# Side-chain replacements in a minibinder against a streptococcal conserved domain protein

The target was a conserved domain protein from Streptococcus, possibly a single domain of it: MNIWTKLAEFAVIETERLRLRPFSYQDAEDFYAIASNPKNLEFIFPSQASIEESQYVLANYFMRNPLGVWAICDKESQRMIGSIKFEKLDEIKKKQS

The starting minibinder had 63 residues: MERILLIKAKVLWQKGKESEALEAAEGVAKSLARAFNAPVLVADLEIVDSDGNVKRYQITVPN

Co-folded model of the target and the binder:
Amino acid sequence: MNIWTKLAEFAVIETERLRLRPFSYQDAEDFYAIASNPKNLEFIFPSQASIEESQYVLANYFMRNPLGVWAICDKESQRMIGSIKFEKLDEIKKKQS
Amino acid sequence: MERILLIKAKVLWQKGKESEALEAAEGVAKSLARAFNAPVLVADLEIVDSDGNVKRYQITVPN
């Protein structure tokens, strides 16, 4: 079983305060609120000048390939307050010496 | 021979919620380490807040 297959088993992860789940269309407004500063987002994706651009980014970069991508929801407020997106996931063997 | 599971991730986060960002990242790392029965998992994280401040962390499991 490869790493990506195992990630499918953890599409939802719960912590004390948080629920990590796949992104949905309804996350676009909360995502826009986090991602709209154009000076600060060059490391993740193009800045999002509108809610429509956030919807595009969510669909194409976060929802289309959902393995290794989580929306982070605060259990108390039920709002999306962040995201985790894996850029690289590899198994590496370390040489012993 | 030691096997290492390498993760590189970006964490986009609401300003002022850094403890929650770290809680989320630790939850993922611990869940994956348990699922793989991995002797070592290393996660390199870039946490970017809504003001664009970037902080870098490394999580190693076992911790």
């Amino acid at each position: 079983m490869n790493i990506w297959t195992k990630l499918a088993e953890f599409a939802v992860i719960e912590t004390e305060r948080l629920r990590l789940r796949p992104f949905s269309y309804q996350d676009a407004e909360d995502f826009y609120a986090i991602a709209s500063n154009p000076k600060n987002l060059e490391f993740i994706f193009p800045s999002q000048a509108s809610i429509e651009e956030s919807q595009y980014v969510l669909a194409n970069y976060f929802m289309r390939n959902p393995l290794g991508v989580w929306a982070i929801c605060d259990k108390e407020s039920q709002r999306m307050i962040g995201s985790i997106k894996f850029e690289k996931l590899d198994e590496i063997k370390k040489k012993q010496s | 021979m030691e096997r290492i599971l390498l993760i590189k991730a970006k964490v986009l986060w609401q300003k002022g919620k850094e403890s929650e960002a770290l809680e989320a990242a630790e939850g993922v790392a611990k869940s994956l380490a348990r699922a793989f029965n991995a002797p070592v998992l290393v996660a390199d994280l870039e946490i970017v807040d809504s003001d664009g401040n970037v902080k870098r962390y490394q999580i190693t499991v076992p911790n």

The binder's first strand paired with the target's backbone along Ile81 to Lys94. Its first helix covered a hydrophobic target surface that included Phe10, Trp70 and Phe86, and reached a loop bearing Thr15 and Arg17. All structures and outcomes described here were computed, and remain plausible predictions untested by experiment.

## Arg3Lys

Binder Arg3, in the first strand, formed a salt bridge with target Glu91. According to the structural model, Arg3Lys left binding unaffected, so the starting design remained the current lead. Lysine only grazed target Glu91, Ile92 and Lys93, suggesting that the bridge contributed little.

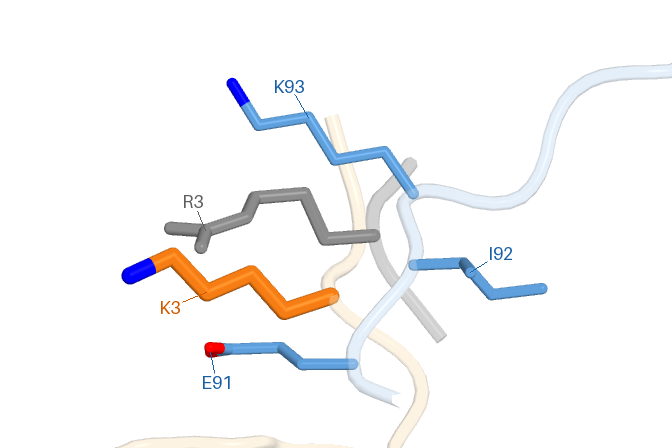
Arg3Lys beside target Glu91, Ile92 and Lys93, with the old side chain gray, the new one orange and target residues blue. The close-ups each come from a single predicted structure, whose polar contacts are dashed; the discussion ignores those that don't recur across predictions.

## Ser19Asp + Asp51His

The binder's helical Ser19 lay at the fringe of target Arg17, and its loop residue Asp51 brushed target Asn37 and Asn40. With both replaced, the target was predicted to find the binder an unchanged partner. The new residues were similarly peripheral, and Asp19 formed no salt bridge despite the nearby positive charge. Neither was kept.

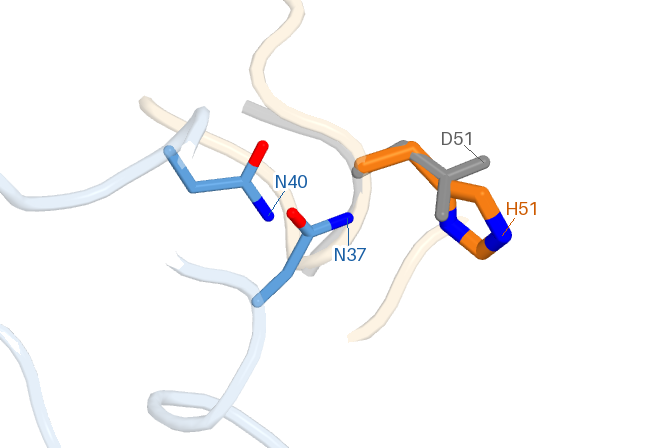
Asp51His with target Asn37 and Asn40.

## Gln14Ala + Ser31Val

Binder Gln14, in a loop, rested against target Ile81 and shared a backbone hydrogen bond with it, while helical Ser31 touched target Phe10. Once the binder acquired Gln14Ala + Ser31Val, the modelled complex was more stable, and this design became the current lead. Alanine preserved the backbone bond, and valine reached target Ile13 as well as Phe10. A nonpolar side chain probably suited that patch better than a hydroxyl, although neither replacement was tested alone.

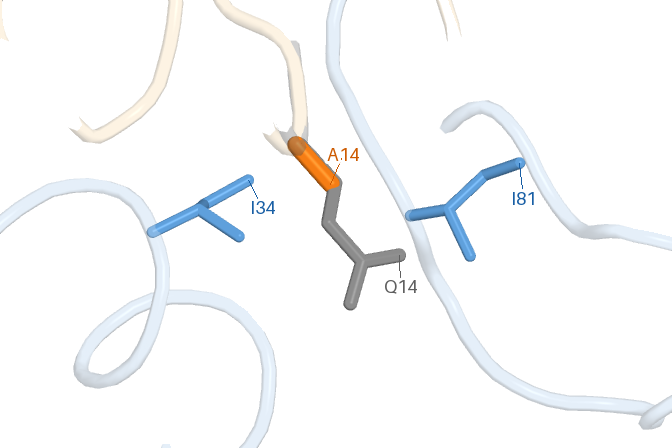
Gln14Ala with target Ile34 and Ile81.

## Ala24Val + Gly27Pro

In the binder's helix, Ala24 nestled against target Leu20 and Ile72, and Gly27 skimmed target Ile13 and Thr15. The design carrying Ala24Val + Gly27Pro underperformed the current lead in predicted binding and was dropped. Valine met target Leu18 instead of alanine's partners, and proline made no lasting contact. Valine may have been too bulky, or proline, which lacks a backbone amide hydrogen, may have distorted the helix.

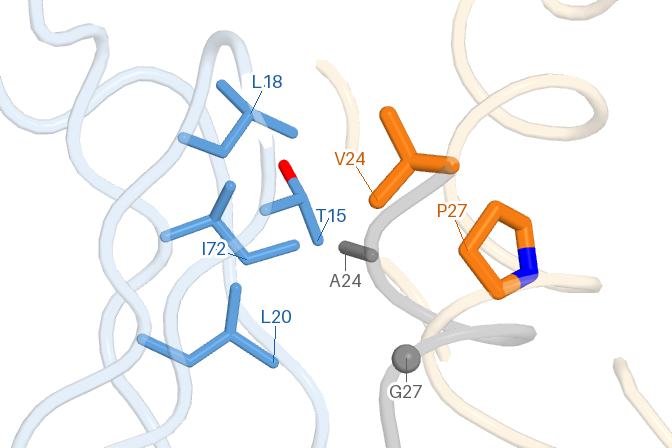
Ala24Val + Gly27Pro with target Thr15, Leu18, Leu20 and Ile72.

## Glu20Asp + Glu23Arg

Both helical glutamates of the binder formed salt bridges with target Arg17. Glu20 also touched target Leu18 and Ile81, and Glu23 hydrogen-bonded to the target loop from Thr15 to Arg17. According to the model, Glu20Asp + Glu23Arg left binding about the same, and the current lead stood. Neither new residue held a steady contact, so the contacts did not explain this tolerance.

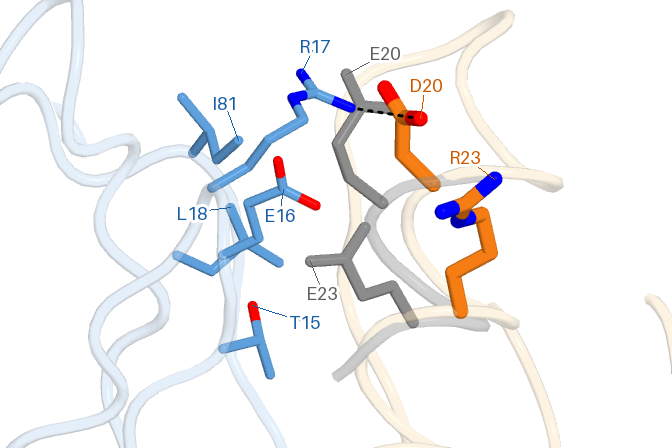
Glu20Asp + Glu23Arg with target Thr15, Glu16, Arg17, Leu18 and Ile81.

## Glu20Phe

Besides pairing with target Arg17, binder Glu20 lay against the nonpolar target residues Leu18 and Ile81. With Glu20Phe engineered in, the binder was predicted to be a tighter partner and became the current lead. Phenylalanine kept the same neighbours without the salt bridge. Its ring probably made better use of their hydrocarbon surfaces, including the stem of the arginine.

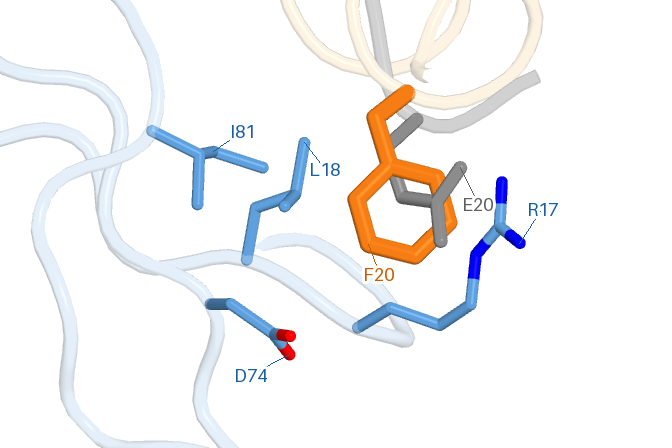
Glu20Phe with target Arg17, Leu18, Asp74 and Ile81.

## Phe36Ser + Val48Ile

The binder's helical Phe36 contacted target Ile3, Lys6 and Leu89, whereas Val48, in its third strand, scarcely reached target Leu41. With Phe36Ser + Val48Ile, the computed complex was less stable, and the pair was discarded. Serine retained only a glancing contact with target Ile3, while isoleucine met target Phe43. Loss of the aromatic ring plausibly outweighed that addition.

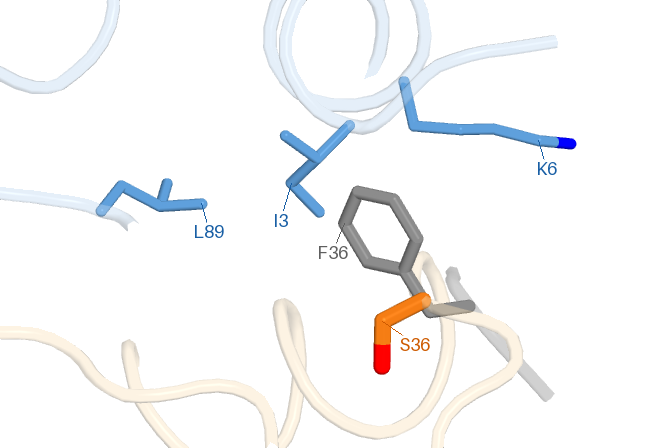
Phe36Ser with target Ile3, Lys6 and Leu89.

## Phe20Gln

Binder Phe20 covered target Arg17, Leu18 and Ile81. The design carrying Phe20Gln fell behind the current lead in predicted binding, so phenylalanine stayed. Glutamine touched the same residues, suggesting that the difference lay in the character of the contact, with a polar amide less suited to this surface than a hydrophobic ring.

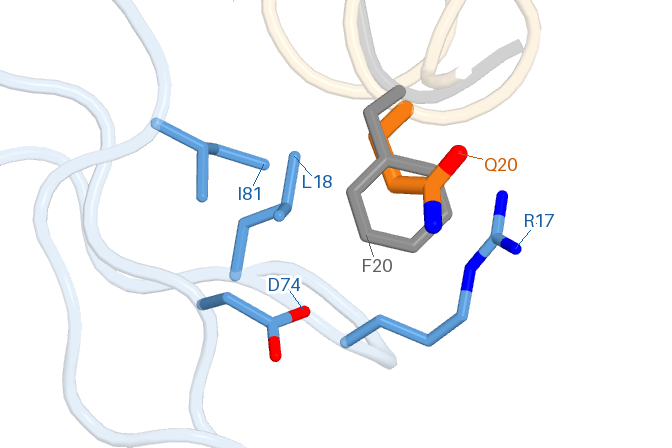
Phe20Gln with target Arg17, Leu18, Asp74 and Ile81.

## Glu2His + Lys8Trp

Binder Glu2, just before the first strand, made a backbone hydrogen bond with target Lys94. Within the strand, Lys8 bonded likewise to target Glu87 and Lys88 and leaned on the latter. According to the model, Glu2His + Lys8Trp decreased binding, and neither was retained. Those contacts survived, and histidine added a hydrogen bond to target Gln96. Losses elsewhere, including binder Leu5 against target Leu89 and binder Ala9 against target Ile84, hinted at a shifted fit that could not be assigned to either replacement.

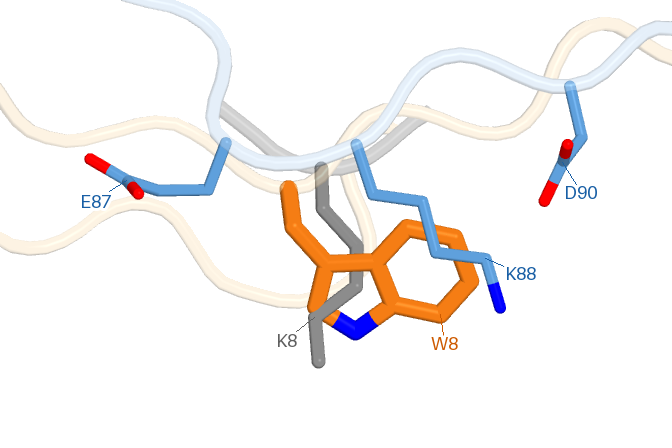
Lys8Trp with target Glu87, Lys88 and Asp90.

## Glu23Gln

Binder Glu23 hydrogen-bonded to target Thr15 and the backbone of Glu16 and Arg17, alongside its salt bridge to Arg17. With Glu23Gln, the target was predicted to find the binder a looser partner, and glutamate was kept. Glutamine touched only target Leu18. Loss of the carboxylate's polar network was a plausible but incomplete explanation, since Glu20Asp + Glu23Arg had removed it without evident cost in an earlier background.

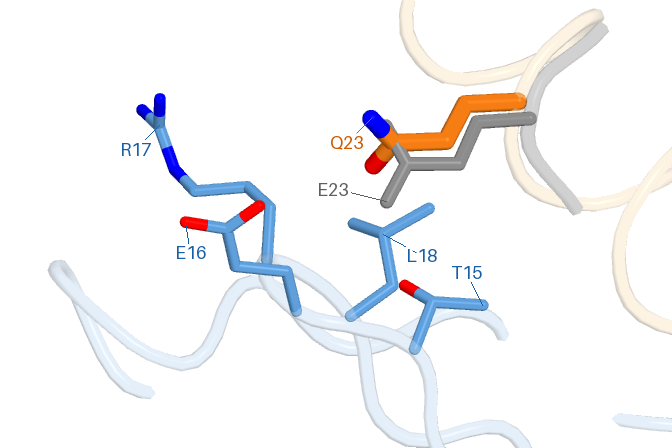
Glu23Gln with target Thr15, Glu16, Arg17 and Leu18.

## Met1Ser + Trp13Ile

The binder's terminal Met1 rested on target Lys93, and Trp13, ending the first strand, only skirted target Ile34, Ile81 and Gly82 in the current lead. With Met1Ser + Trp13Ile, the complex was expected to be more stable, and both were carried forward. Serine made little contact, but the new isoleucine and binder Lys17 both settled against target Ile81. A compact, beta-branched residue may have fitted the strand better, though its share of the gain was not isolated.

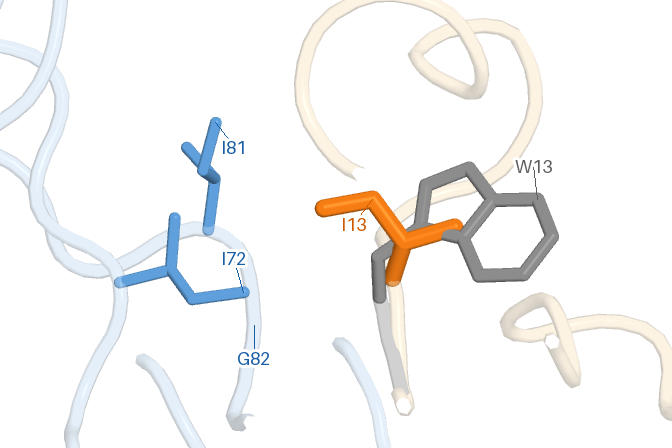
Trp13Ile with target Ile72, Ile81 and Gly82.

## Lys10Tyr + Val31Ile

Binder Lys10, in the first strand, touched target Ile44, formed a salt bridge with Glu87 and paired with the backbone of Lys85. Binder Val31 contacted target Phe10 and Ile13. The design carrying Lys10Tyr + Val31Ile matched the current lead in modelled binding and did not displace it. Tyrosine kept the backbone bond and contact with target Glu87, so the charge appeared dispensable. Isoleucine's extra carbon found no new partner.

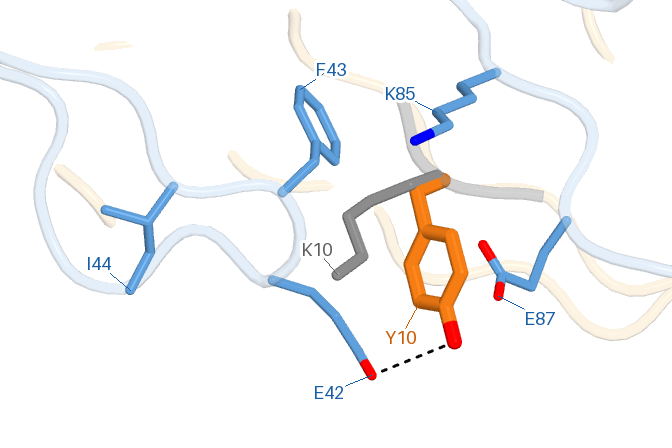
Lys10Tyr with target Glu42, Phe43, Ile44, Lys85 and Glu87.

## Ile4Tyr + Phe20Leu

The binder's strand residue Ile4 paired with the backbone of target Ile92 and lay along Lys94, while binder Phe20 covered target Arg17, Leu18 and Ile81. With Ile4Tyr + Phe20Leu, the binder was predicted to be an equivalent partner, leaving the current lead in place. Both residues reproduced their predecessors' contacts, suggesting that hydrophobicity mattered more than aromaticity at position 20.

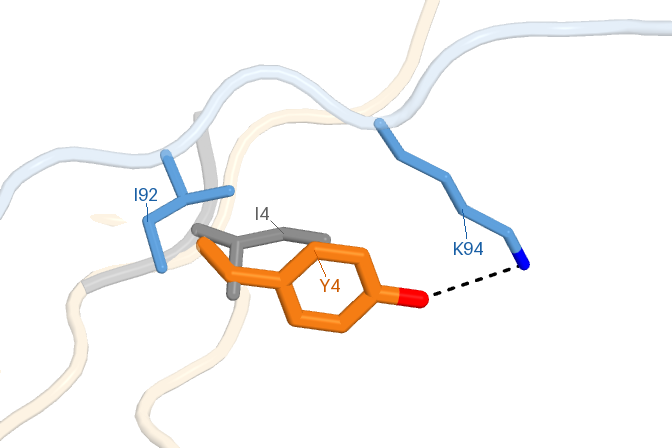
Ile4Tyr with target Ile92 and Lys94.

## Phe20Glu + Leu32Phe

Binder Phe20 lay over target Arg17, Leu18 and Ile81, and Leu32, farther along the helix, contacted only target Phe86. After Phe20Glu + Leu32Phe, the modelled complex was more stable, and this design became the current lead. Phe32 spanned target Lys6, Leu7, Phe10, Trp70 and Phe86. Glu20 regained its salt bridge to target Arg17 but approached the like-charged Asp74. Because glutamate had earlier been inferior to phenylalanine at position 20, the gain probably came from Phe32 filling an aromatic pocket.

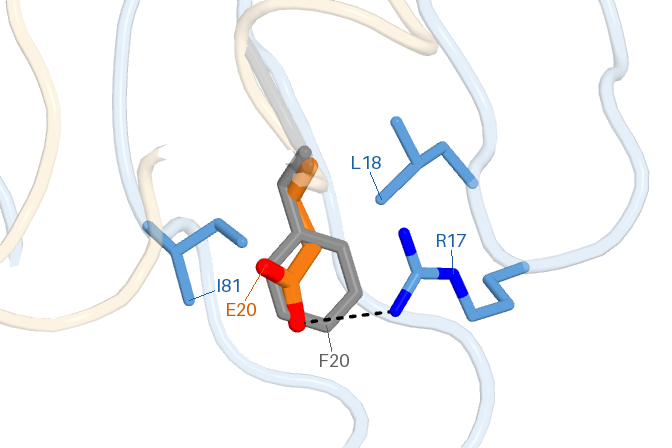
Phe20Glu with target Arg17, Leu18 and Ile81.

## Glu20Gln + Ser50Arg

Binder Glu20 sat near target Arg17 and Asp74, while the binder's loop residue Ser50 touched target Ile34 and made a backbone hydrogen bond to Asn37. According to the model, Glu20Gln + Ser50Arg left binding essentially unaffected, and the pair was not adopted. Glutamine removed both an attraction and a repulsion, which may have cancelled. Arginine added a hydrogen bond to the backbone of target Ala33 without apparent benefit.

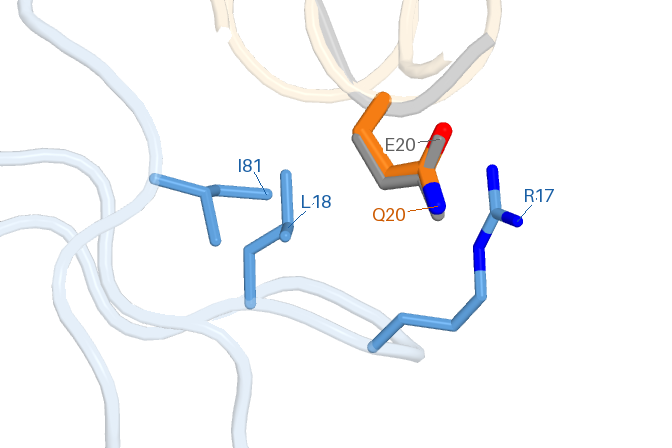
Glu20Gln with target Arg17, Leu18 and Ile81.

## Ile4Val + Leu6Glu

In the binder's first strand, Ile4 and Leu6 made backbone bonds with target Ile92 and Asp90, and rested against target Lys94 and Ile92, respectively. The design carrying Ile4Val + Leu6Glu roughly equalled the current lead in predicted binding and was set aside. Valine lost contact with target Lys94, and glutamate brought a like charge near target Asp90. Both backbone bonds persisted and presumably mattered more.

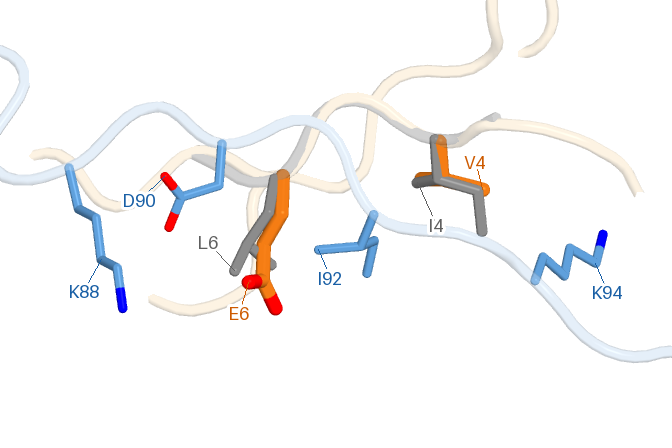
Ile4Val + Leu6Glu with target Lys88, Asp90, Ile92 and Lys94.

## Lys8Met + Lys10Tyr

Binder Lys8 and Lys10 took part in the strand pairing and lay against target Lys88 and Glu87, respectively. With Lys8Met + Lys10Tyr, the target was predicted to find the binder an unchanged partner, and the lysines stayed. Both new residues kept the packing and backbone bonds, suggesting that these positions needed no positive charge.

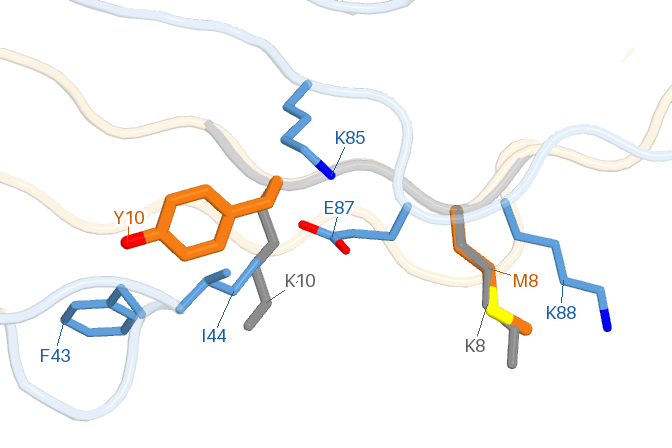
Lys8Met + Lys10Tyr with target Phe43, Ile44, Lys85, Glu87 and Lys88.

## Met1Ser + Trp13Ile + Gln14Ala + Ser31Val + Leu32Phe

The best design of the series carried these five replacements and ranked far above the start in predicted binding, with a confidently modelled interface: SERILLIKAKVLIAKGKESEALEAAEGVAKVFARAFNAPVLVADLEIVDSDGNVKRYQITVPN

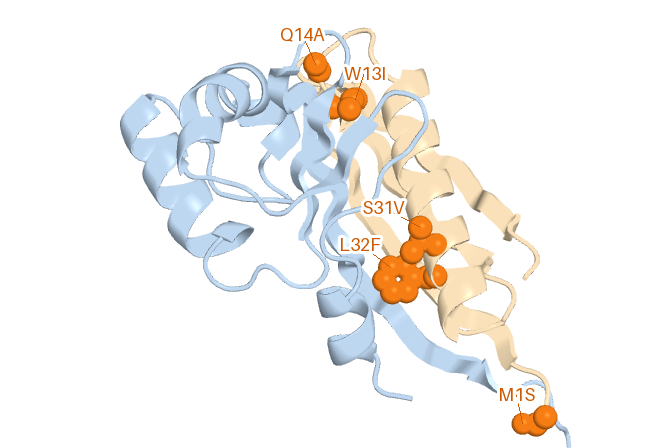
The whole final complex, with the target pale blue, the binder pale orange and side chains that differ from the start as orange spheres.

The predictions favored a binder whose residues 2 to 14 paired with the target's backbone from Lys94 to Ile81. Binder positions 3, 4, 6 and 10 tolerated different side chains, and position 8 accepted methionine. The compact Ile13 and Ala14 each belonged to a favored pair of replacements.

Side-chain chemistry appeared to matter more along the binder's helix. The predictions favored a branched nonpolar residue at position 31 and phenylalanines at 32 and 36, together covering the surface around target Ile3, Phe10, Trp70 and Phe86. At binder position 23, glutamate was preferred to glutamine against the target's Thr15 to Arg17 loop. At position 20, single replacements favored phenylalanine over glutamate or glutamine, although the best design carried glutamate and Phe20 was never combined with Phe32.

On evidence from paired replacements only, the predictions argued against added bulk at binder position 24 with proline at 27, serine at 36 with isoleucine at 48, and histidine at 2 with tryptophan at 8.